# Side-chain changes in an antibody Fv designed against Cyclin-J

The target was the cyclin N-terminal domain of human Cyclin-J: DIHQALRYKELKLPSYKGQSPQLSLRRYFADLIAIVSNRFTLCPSARHLAVYLLDLFMDRYDISIQQLHLVALSCLLLASKFEEKEDSVPKLEQLNSLGCMTNMNLVLTKQNLLHMELLLLETFQWNLC

The starting Fv, with each chain numbered sequentially: VH: QVQLVQSGAEVKKPGASVKVSCKASGYTSRYALMHWVRQAPGQGLEWMGYIVIYYDEEKYAQNFQDRVTMTRDTSISTAYMELSRLRSDDTAVYYCARRSHEPFHPALAYWGQGTTVTVSS VL: DIVMSQSPSSLSASVGDRVTITCKSSQSLLDPAYDHDALAWYQQKPGKSPKLLIYWDSKRASGVPDRFSGSGSGTDFTLTISSLQPEDFATYYCQQEYEDTTFGQGTKLEIK

Folding the sequences together gives this model.
Amino acid sequence: DIHQALRYKELKLPSYKGQSPQLSLRRYFADLIAIVSNRFTLCPSARHLAVYLLDLFMDRYDISIQQLHLVALSCLLLASKFEEKEDSVPKLEQLNSLGCMTNMNLVLTKQNLLHMELLLLETFQWNLC
Amino acid sequence: QVQLVQSGAEVKKPGASVKVSCKASGYTSRYALMHWVRQAPGQGLEWMGYIVIYYDEEKYAQNFQDRVTMTRDTSISTAYMELSRLRSDDTAVYYCARRSHEPFHPALAYWGQGTTVTVSS
Amino acid sequence: DIVMSQSPSSLSASVGDRVTITCKSSQSLLDPAYDHDALAWYQQKPGKSPKLLIYWDSKRASGVPDRFSGSGSGTDFTLTISSLQPEDFATYYCQQEYEDTTFGQGTKLEIK
């Protein structure tokens, strides 16, 4: 499956150039990833991969703060699938219960997460090749 | 740039099954979420469900749940839709469709040319 | 399921006319994670596949002329063609993609 293939095949990650127009927000979302990963006791490698995926995405796309919450959490979910067992991956309900989500009236759907995961996999696969 | 090419027209008897293929080519097709939509003569568009080509994961519209099977072959970037126990009112054009690869673009940007399925006694 | 209701079911108009088609959903289509309404419009000519015109309620797809515009929010949406051209005679569908996929029943636009 994709998780094992990416872990055991050569991971050819592109250089991050720091060109994203949302770089002023990068610190906030990297901190969000760190806080959430600590909340769910995810390993440091999952957190680091998630931040890298976020950086790649932000380098390509100009998106709103609301959209960046979906992106950051989706990067963390995808990274945790690569680095953790499925039982350790945060669930949709747990993500929607986070204070940052409720404070901003953000609600994720299963469809949001599925579509974002596929987009990240496609983006990540392009950059690995 | 994405192209969706479907299999040719089919004529079937009631009670038979039909399997329509949809081959994706172009920029990105491996992680496609492929929708199937049909249109009976003179009628509107009716969503049938989707399959994720890379995963073995599908969701069917309630009206088709017990008659439709969606499968795929990732090695040739092809999705399949099989409809069983055909009835005359299954006569329709069957489309495959998918979203743009752009972020947060939920709409069906790419459509196959359609496959006409005629069910007649 | 989210129900999509289009009106009118058909209309006749002349080249140059301003045409308005409406679409109403049974619940709000505002997707807070996307920060957009999950509403699209399609054009379909006889014998052809549907063509995406508008997504996110108001964003024109690539190559779609400026005369096509979408507006609305929440549950009420409008497609406007500001100056009808001969190639615009077709059937138009709205579609929600907030939860699964549901199409309106279509609006057939005919030339007088």
């Amino acid at each position: 499956d994709i998780h094992q293939a990416l872990r055991y095949k050569e991971l050819k990650l592109p250089s991050y150039k720091g060109q994203s127009p949302q770089l002023s927000l990068r610190r906030y979302f990297a901190d969000l990833i760190a806080i959430v990963s600590n909340r769910f006791t995810l390993c440091p490698s999952a957190r680091h991969l998630a931040v890298y995926l976020l950086d790649l995405f932000m380098d390509r796309y100009d998106i709103s703060i609301q959209q960046l919450h979906l992106v950051a959490l989706s990067c963390l979910l995808l990274a945790s699938k690569f680095e953790e067992k499925e039982d350790s991956v945060p669930k949709l309900e747990q993500l929607n219960s986070l204070g940052c989500m409720t404070n901003m009236n953000l609600v994720l759907t299963k469809q949001n997460l599925l579509h974002m995961e596929l987009l990240l996999l496609e983006t990540f696969q392009w950059n690995l090749c | 740039q994405v192209q969706l090419v479907q299999s040719g027209a089919e004529v079937k008897k009631p009670g038979a099954s039909v399997k329509v293929s949809c081959k994706a080519s172009g920029y990105t097709s491996r992680y496609a979420l492929m929708h199937w939509v049909r249109q009976a003569p003179g009628q509107g568009l009716e969503w049938m469900g989707y399959i994720v080509i890379y995963y073995d994961e599908e969701k069917y519209a309630q009206n088709f749940q017990d008659r439709v099977t969606m499968t795929r072959d990732t090695s040739i970037s092809t999705a399949y839709m099989e409809l069983s126990r055909l009835r005359s009112d299954d006569t329709a054009v069957y489309y495959c469709a998918r979203r743009s690869h752009e972020p947060f673009h939920p709409a069906l940007a790419y459509w196959g040319q359609g496959t006409t399925v005629t069910v007649s006694s | 399921d989210i129900v999509m209701s289009q009106s009118p079911s058909s209309l006749s108009a002349s080249v140059g006319d301003r045409v308005t088609i409406t679409c109403k959903s049974s619940q709000s289509l505002l997707d807070p994670a996307y920060d957009h309404d999950a509403l699209a419009w399609y054009q379909q000519k006889p014998g052809k596949s549907p063509k995406l015109l508008i997504y996110w309620d108001s964003k024109r797809a690539s190559g779609v002329p400026d005369r096509f515009s979408g507006s609305g929010s929440g549950t009420d949406f409008t497609l406007t063609i500001s100056s009808l051209q001969p190639e615009d005679f077709a059937t138009y569908y709205c579609q929600q993609e907030y939860e699964d996929t549901t199409f309106g029943q279509g609006t057939k636009l005919e030339i007088k």

All structures here were computer models, and the binding outcomes were predicted from them rather than measured.

## Trial 1: Heavy-chain Phe104Tyr

Heavy-chain Phe104Tyr was predicted to be strongly deleterious, so the starting design remained the reference, the best design so far. Phe104, in CDR-H3, had rested against a largely hydrophobic target patch of Ile63, Gln67, Leu70, Val71 and Met116. Tyrosine added only a hydroxyl, but the variant could not be placed reliably on the target, leaving no contacts to explain the loss.

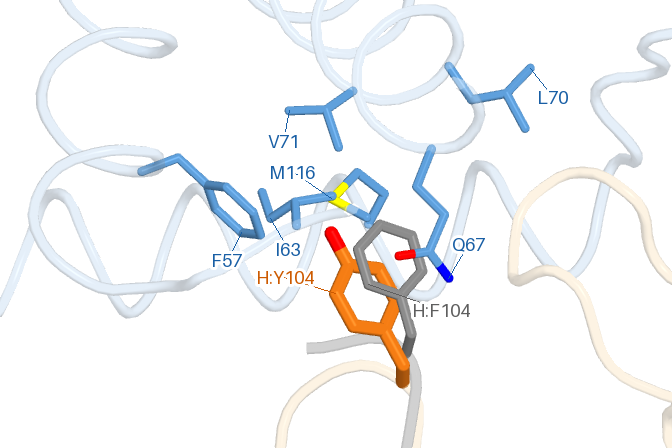
Heavy-chain Phe104Tyr near target Ile63, Leu70 and Met116, with the old side chain gray, the new one orange and target residues blue. Only one of the repeated predictions is pictured each time, with dashes for its possible hydrogen bonds; the text follows the consensus of the predictions, so the two can differ.

## Trial 2: Heavy-chain Tyr55Lys

Heavy-chain Tyr55Lys left predicted binding about unchanged and was not kept. This CDR-H2 tyrosine had hydrogen-bonded to target Glu117 and touched Leu118. Lysine formed a salt bridge with Glu117 but also approached target Lys81, whose like charge may have offset the gain.

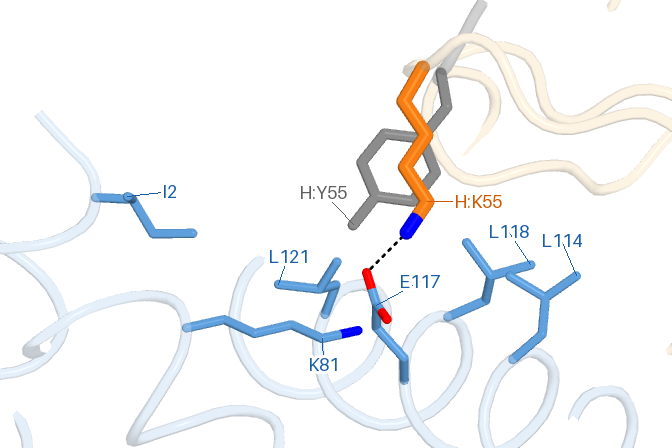
Heavy-chain Tyr55Lys with target Lys81, Glu117 and Leu118.

## Trial 3: Heavy-chain Pro106Tyr + light-chain Tyr98Leu

Heavy-chain Pro106Tyr + light-chain Tyr98Leu gave a better predicted binder, which became the reference. Where the CDR-H3 proline had made no consistent contact, tyrosine lay against target Gln111 and His115 and hydrogen-bonded to Asn112. In CDR-L3, Leu98 replaced a glancing contact with a backbone hydrogen bond to target Gln111. Either change could have supplied the benefit.

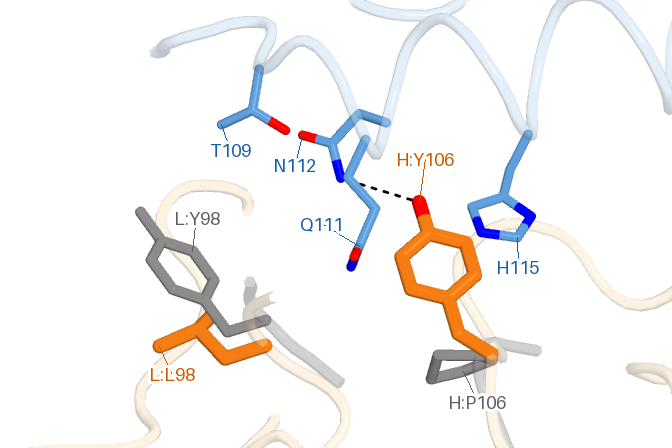
Heavy-chain Pro106Tyr + light-chain Tyr98Leu with target Gln111, Asn112 and His115.

## Trial 4: Heavy-chain Ala32Tyr + light-chain Leu30Tyr + Pro32Ser

Predicted binding improved with heavy-chain Ala32Tyr + light-chain Leu30Tyr + Pro32Ser, and all three entered the reference. Both CDR-L1 positions had contributed little contact. Now Tyr30 hydrogen-bonded to target Gln66, while Ser32 touched Leu106 and made backbone-mediated hydrogen bonds with Gln66 and Val107. Heavy-chain position 32 stayed peripheral. The new polar contacts offered a plausible explanation, though no change was tested alone.

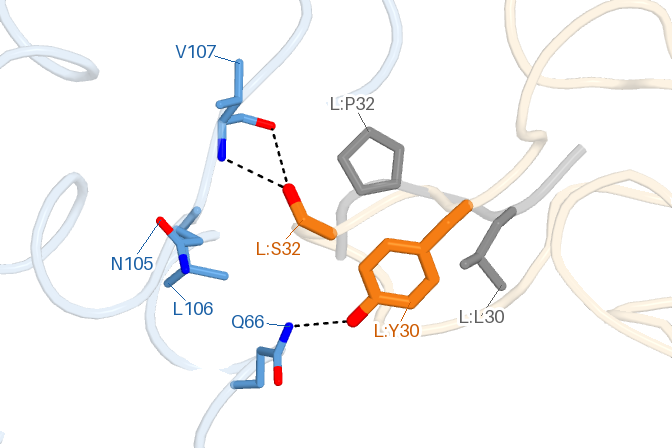
Light-chain Leu30Tyr + Pro32Ser with target Gln66, Leu106 and Val107.

## Trial 5: Heavy-chain Tyr31Arg + light-chain Asp35Ser + Asp100Gln

Heavy-chain Tyr31Arg + light-chain Asp35Ser + Asp100Gln made a poorer predicted binder and was dropped. In CDR-H1, arginine gave up tyrosine's contact with target Leu118 but gained a salt bridge to Glu122 and a hydrogen bond to Gln125. Light-chain Ser35 lost most of aspartate's contact with target Gln66, and position 100 remained marginal. This trial could not separate their effects.

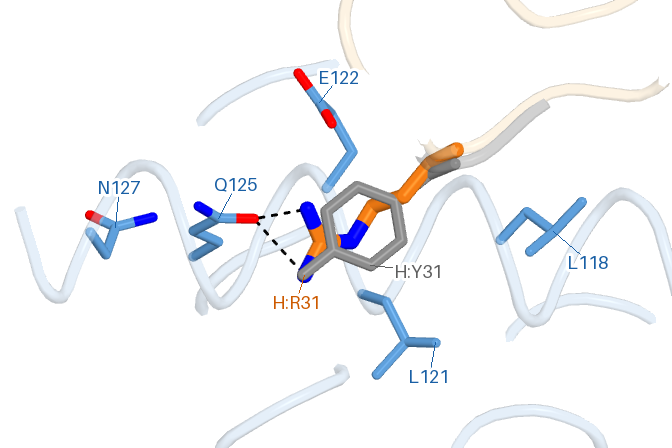
Heavy-chain Tyr31Arg with target Leu118, Glu122 and Gln125.

## Trial 6: Heavy-chain Val52Asp + Arg99Gln + His101Asn

Heavy-chain Val52Asp + Arg99Gln + His101Asn was predicted to be neutral, and the reference stood. Asp52 in CDR-H2 kept valine's contact with target Leu118 but lost Leu114. In CDR-H3, Gln99 only grazed target His115, as arginine had, and Asn101 preserved histidine's hydrogen bond to Glu122.

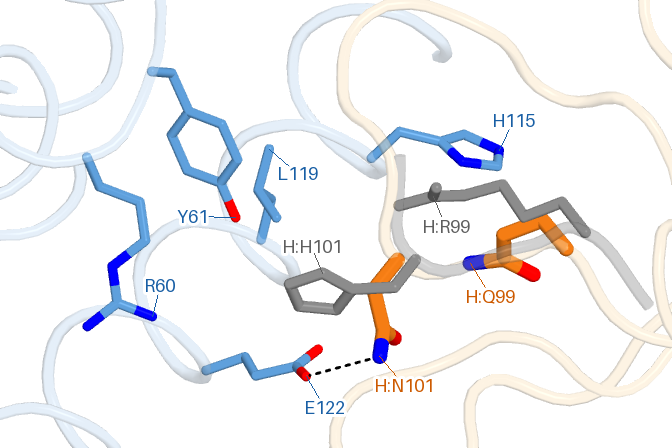
Heavy-chain Arg99Gln + His101Asn with target His115, Leu119 and Glu122.

## Trial 7: Heavy-chain Ser29Lys + Tyr55His + light-chain Asp31Leu

With heavy-chain Ser29Lys + Tyr55His + light-chain Asp31Leu, predicted binding was greatly reduced, and the set was discarded. The original residues had hydrogen-bonded to target Glu122, Glu117 and Asn112, respectively. Disturbing these polar contacts together may have been too costly, but the modeled complex was too uncertain to show what replaced them.

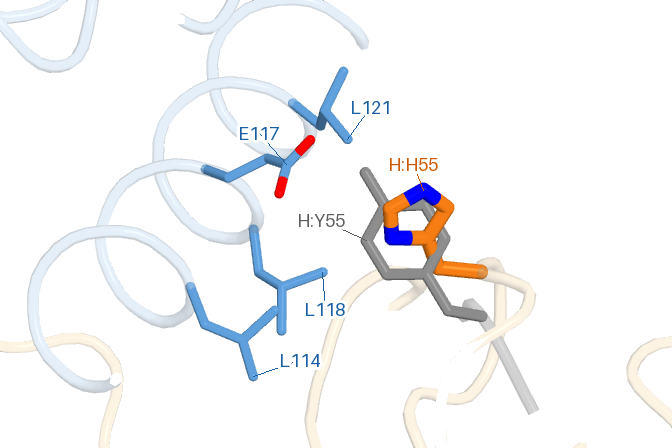
Heavy-chain Tyr55His with target Leu114, Glu117 and Leu118.

## Trial 8: Heavy-chain Arg99Thr + Phe104His

Heavy-chain Arg99Thr + Phe104His left predicted binding essentially unchanged and was not adopted. Position 99 stayed at the fringe of target His115. The smaller, more polar His104 left phenylalanine's patch for target His115 and Leu119. New contacts elsewhere, including a salt bridge from heavy-chain Glu102 to target Arg60, may have compensated.

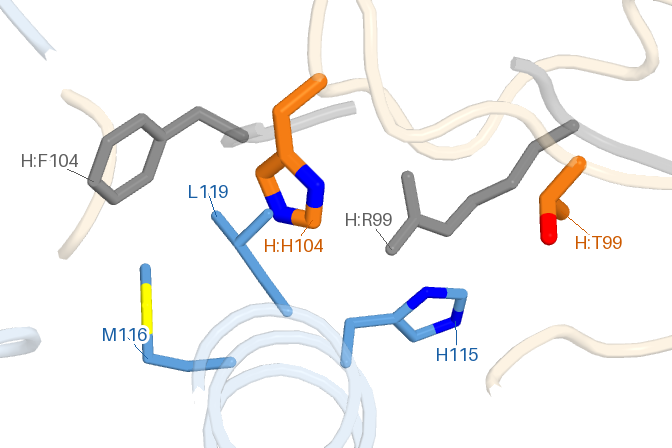
Heavy-chain Arg99Thr + Phe104His with target His115, Met116 and Leu119, the old binder superimposed on the new pose.

## Trial 9: Heavy-chain His101Leu

Heavy-chain His101Leu was predicted to be neutral and was not kept. Leucine could not reproduce histidine's hydrogen bond to target Glu122 and found no stable partner. Heavy-chain Tyr27 picked up a hydrogen bond to that glutamate, perhaps covering the loss.

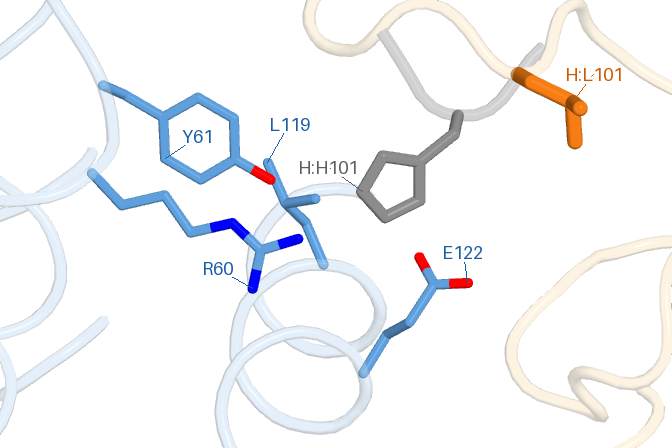
Heavy-chain His101Leu with target Tyr61, Leu119 and Glu122.

## Trial 10: Heavy-chain Tyr31Arg

On its own, heavy-chain Tyr31Arg left predicted binding about the same, so the reference held. Arginine again traded contact with target Leu118 for a Glu122 salt bridge, adding hydrogen bonds to Asn127 and the backbone of Leu121 and Trp126. This suggested that the loss in trial 5 involved the light-chain changes, alone or combined with arginine.

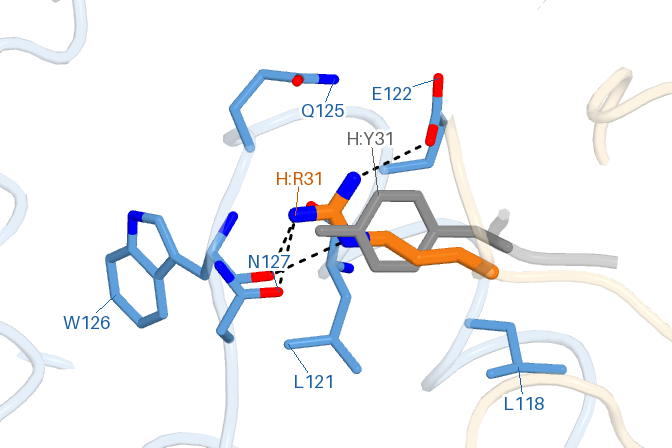
Heavy-chain Tyr31Arg with target Leu121, Glu122, Trp126 and Asn127.

## Trial 11: Heavy-chain Tyr31Trp + light-chain Asp35Asn

Heavy-chain Tyr31Trp + light-chain Asp35Asn was predicted to be slightly deleterious and was dropped. Tryptophan kept target Leu121 and Glu122 and reached Gln125 and Leu128, but lost Leu118. Asn35 let go of target Gln66. As in trial 5, replacing light-chain Asp35 accompanied a decline, though neither trial isolated it.

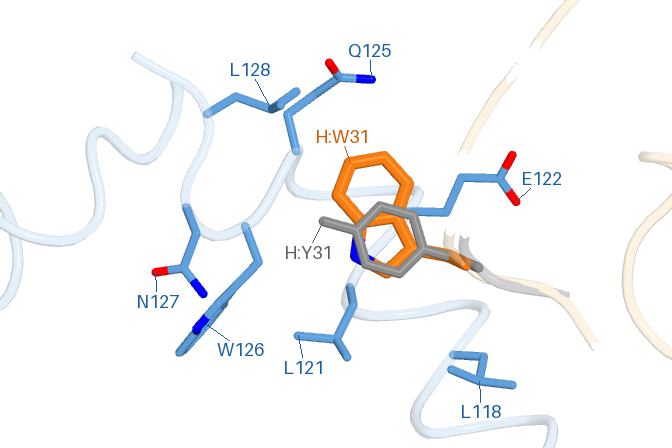
Heavy-chain Tyr31Trp with target Leu121, Glu122, Gln125 and Leu128.

## Trial 12: Heavy-chain Tyr54Leu + Phe104Tyr

Predicted binding was about unchanged by heavy-chain Tyr54Leu + Phe104Tyr, which was not carried forward. Position 54 in CDR-H2 shifted from target Leu121 to Leu118. Tyr104 retained only Ile63 of the old target patch, adding contact with Phe57 and a hydrogen bond to the Asp62 backbone. The change from trial 1 was thus tolerated here, possibly because of Leu54 or the changes adopted since.

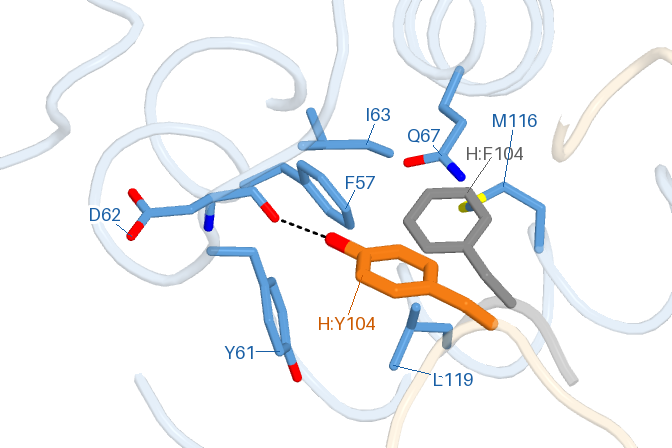
Heavy-chain Phe104Tyr with target Phe57, Asp62 and Ile63.

## Trial 13: Light-chain Tyr30Thr + Ser32Trp

Light-chain Tyr30Thr + Ser32Trp reduced predicted binding and was rejected. Both positions lost their hydrogen bonds to target Gln66, although tryptophan spread across Gln66, His69, Met101 and Leu106 through Leu108. The broader packing apparently did not make up for the lost polar contacts or the cost of fitting a bulky ring.

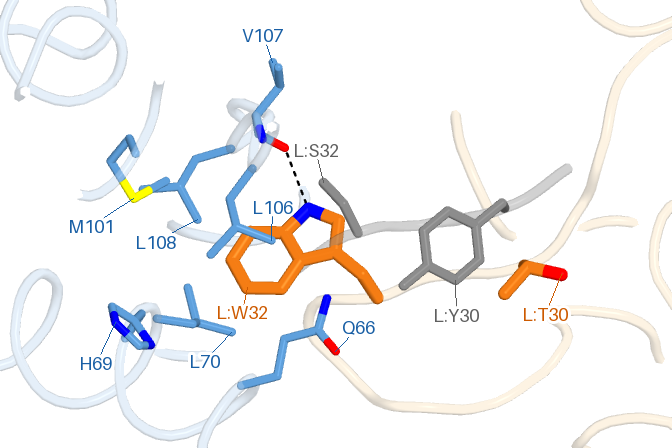
Light-chain Tyr30Thr + Ser32Trp with target Gln66, His69, Met101 and Leu106.

## Trial 14: Heavy-chain Arg30Tyr + Arg99His + light-chain Tyr30Asp

Heavy-chain Arg30Tyr + Arg99His + light-chain Tyr30Asp was predicted to be neutral, leaving the reference in place. Heavy-chain position 30 made no lasting contact either way, and His99 settled more fully against target His115. Light-chain Asp30 lost the hydrogen bond to target Gln66, suggesting that this bond was dispensable here.

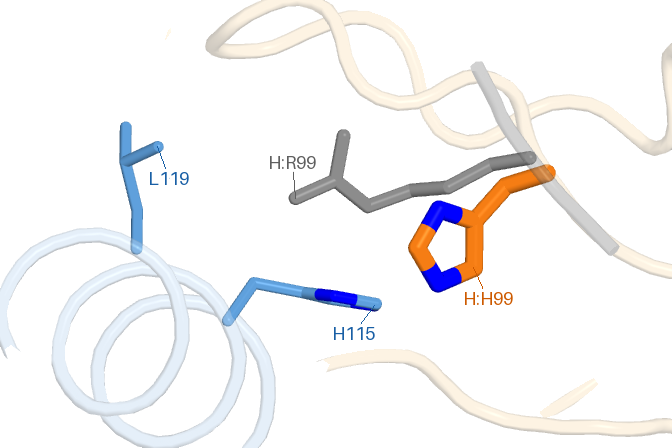
Heavy-chain Arg99His with target His115 and Leu119.

## Trial 15: Heavy-chain Arg30Ile + light-chain Ser32Gln

Heavy-chain Arg30Ile + light-chain Ser32Gln gave a comparable predicted binder and was not kept. Ile30, like arginine, stayed out of the interface. Gln32 lost serine's packing against target Leu106 but preserved the hydrogen bonds with Gln66 and Val107. Set beside trial 13, this hinted that these bonds mattered more than packing area.

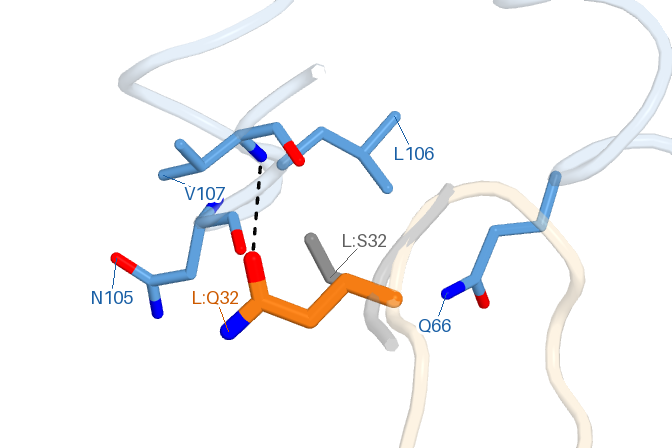
Light-chain Ser32Gln with target Gln66, Leu106 and Val107.

## Trial 16: Heavy-chain Phe104Trp

For heavy-chain Phe104Trp, the prediction was neutral, and phenylalanine stayed. The larger ring held on to target Ile63 and Gln67 while exchanging Leu70, Val71 and Met116 for Phe57 and Tyr61. One hydrophobic surface seemed to substitute for another.

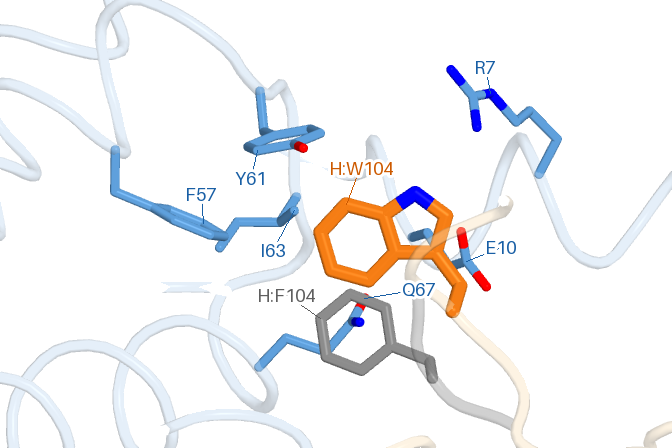
Heavy-chain Phe104Trp with target Phe57, Tyr61, Ile63 and Gln67, the old binder superimposed on the new pose.

## Trial 17: Light-chain Tyr34Ala

Light-chain Tyr34Ala was predicted to be beneficial and joined the reference. This CDR-L1 position lost its contact with target Leu70 but kept its backbone hydrogen bond to Gln67, which needed no ring. Light-chain Ala33 gained contact with target Leu108, and heavy-chain Arg99 with target His115. Removing bulk may have let the neighboring residues settle closer.

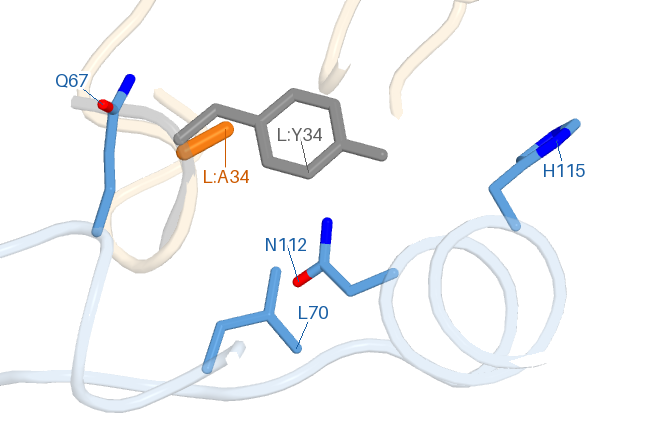
Light-chain Tyr34Ala with target Gln67, Leu70, Asn112 and His115.

## What the predictions favor against Cyclin-J

The best design came from trial 17 and was a far better predicted binder than the start, with a confidently modeled interface. It carried heavy-chain Ala32Tyr + Pro106Tyr and light-chain Leu30Tyr + Pro32Ser + Tyr34Ala + Tyr98Leu.

Its sequence: VH: QVQLVQSGAEVKKPGASVKVSCKASGYTSRYYLMHWVRQAPGQGLEWMGYIVIYYDEEKYAQNFQDRVTMTRDTSISTAYMELSRLRSDDTAVYYCARRSHEPFHYALAYWGQGTTVTVSS VL: DIVMSQSPSSLSASVGDRVTITCKSSQSLYDSAADHDALAWYQQKPGKSPKLLIYWDSKRASGVPDRFSGSGSGTDFTLTISSLQPEDFATYYCQQELEDTTFGQGTKLEIK

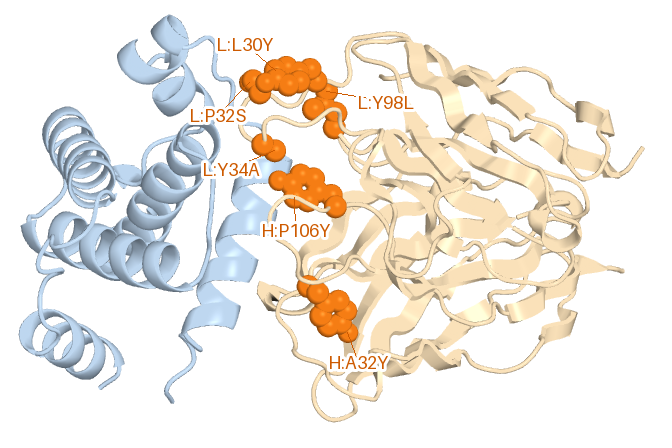
The final complex, with the target pale blue, the binder pale orange and side chains that differ from the start as orange spheres.

The predictions favored a heavy chain that covered the target's helical surface from Gln111 to Glu122 with hydrophobic and aromatic side chains. Heavy-chain Tyr31, Leu33, Val52, Tyr54 and Tyr55 together met target Leu114, Leu118 and Leu121. Heavy-chain Tyr106, Tyr55 and Ser29 supplied hydrogen bonds to target Asn112, Glu117 and Glu122, respectively. Phenylalanine at heavy-chain 104 suited the patch around target Ile63, Leu70 and Met116, where other rings were at best neutral.

In the light chain, they favored a CDR-L1 whose backbone could reach target Gln66 and Gln67: serine or glutamine at position 32 and a small alanine at 34, with Asp35 retained.

The predictions argued against tryptophan at light-chain 32, replacing light-chain Asp35, and changing several hydrogen-bonding residues at the target's Asn112, Glu117 and Glu122 at once, although each warning came from combined changes. New salt bridges to target Glu117 or Glu122 brought no predicted gain over the tyrosines they replaced.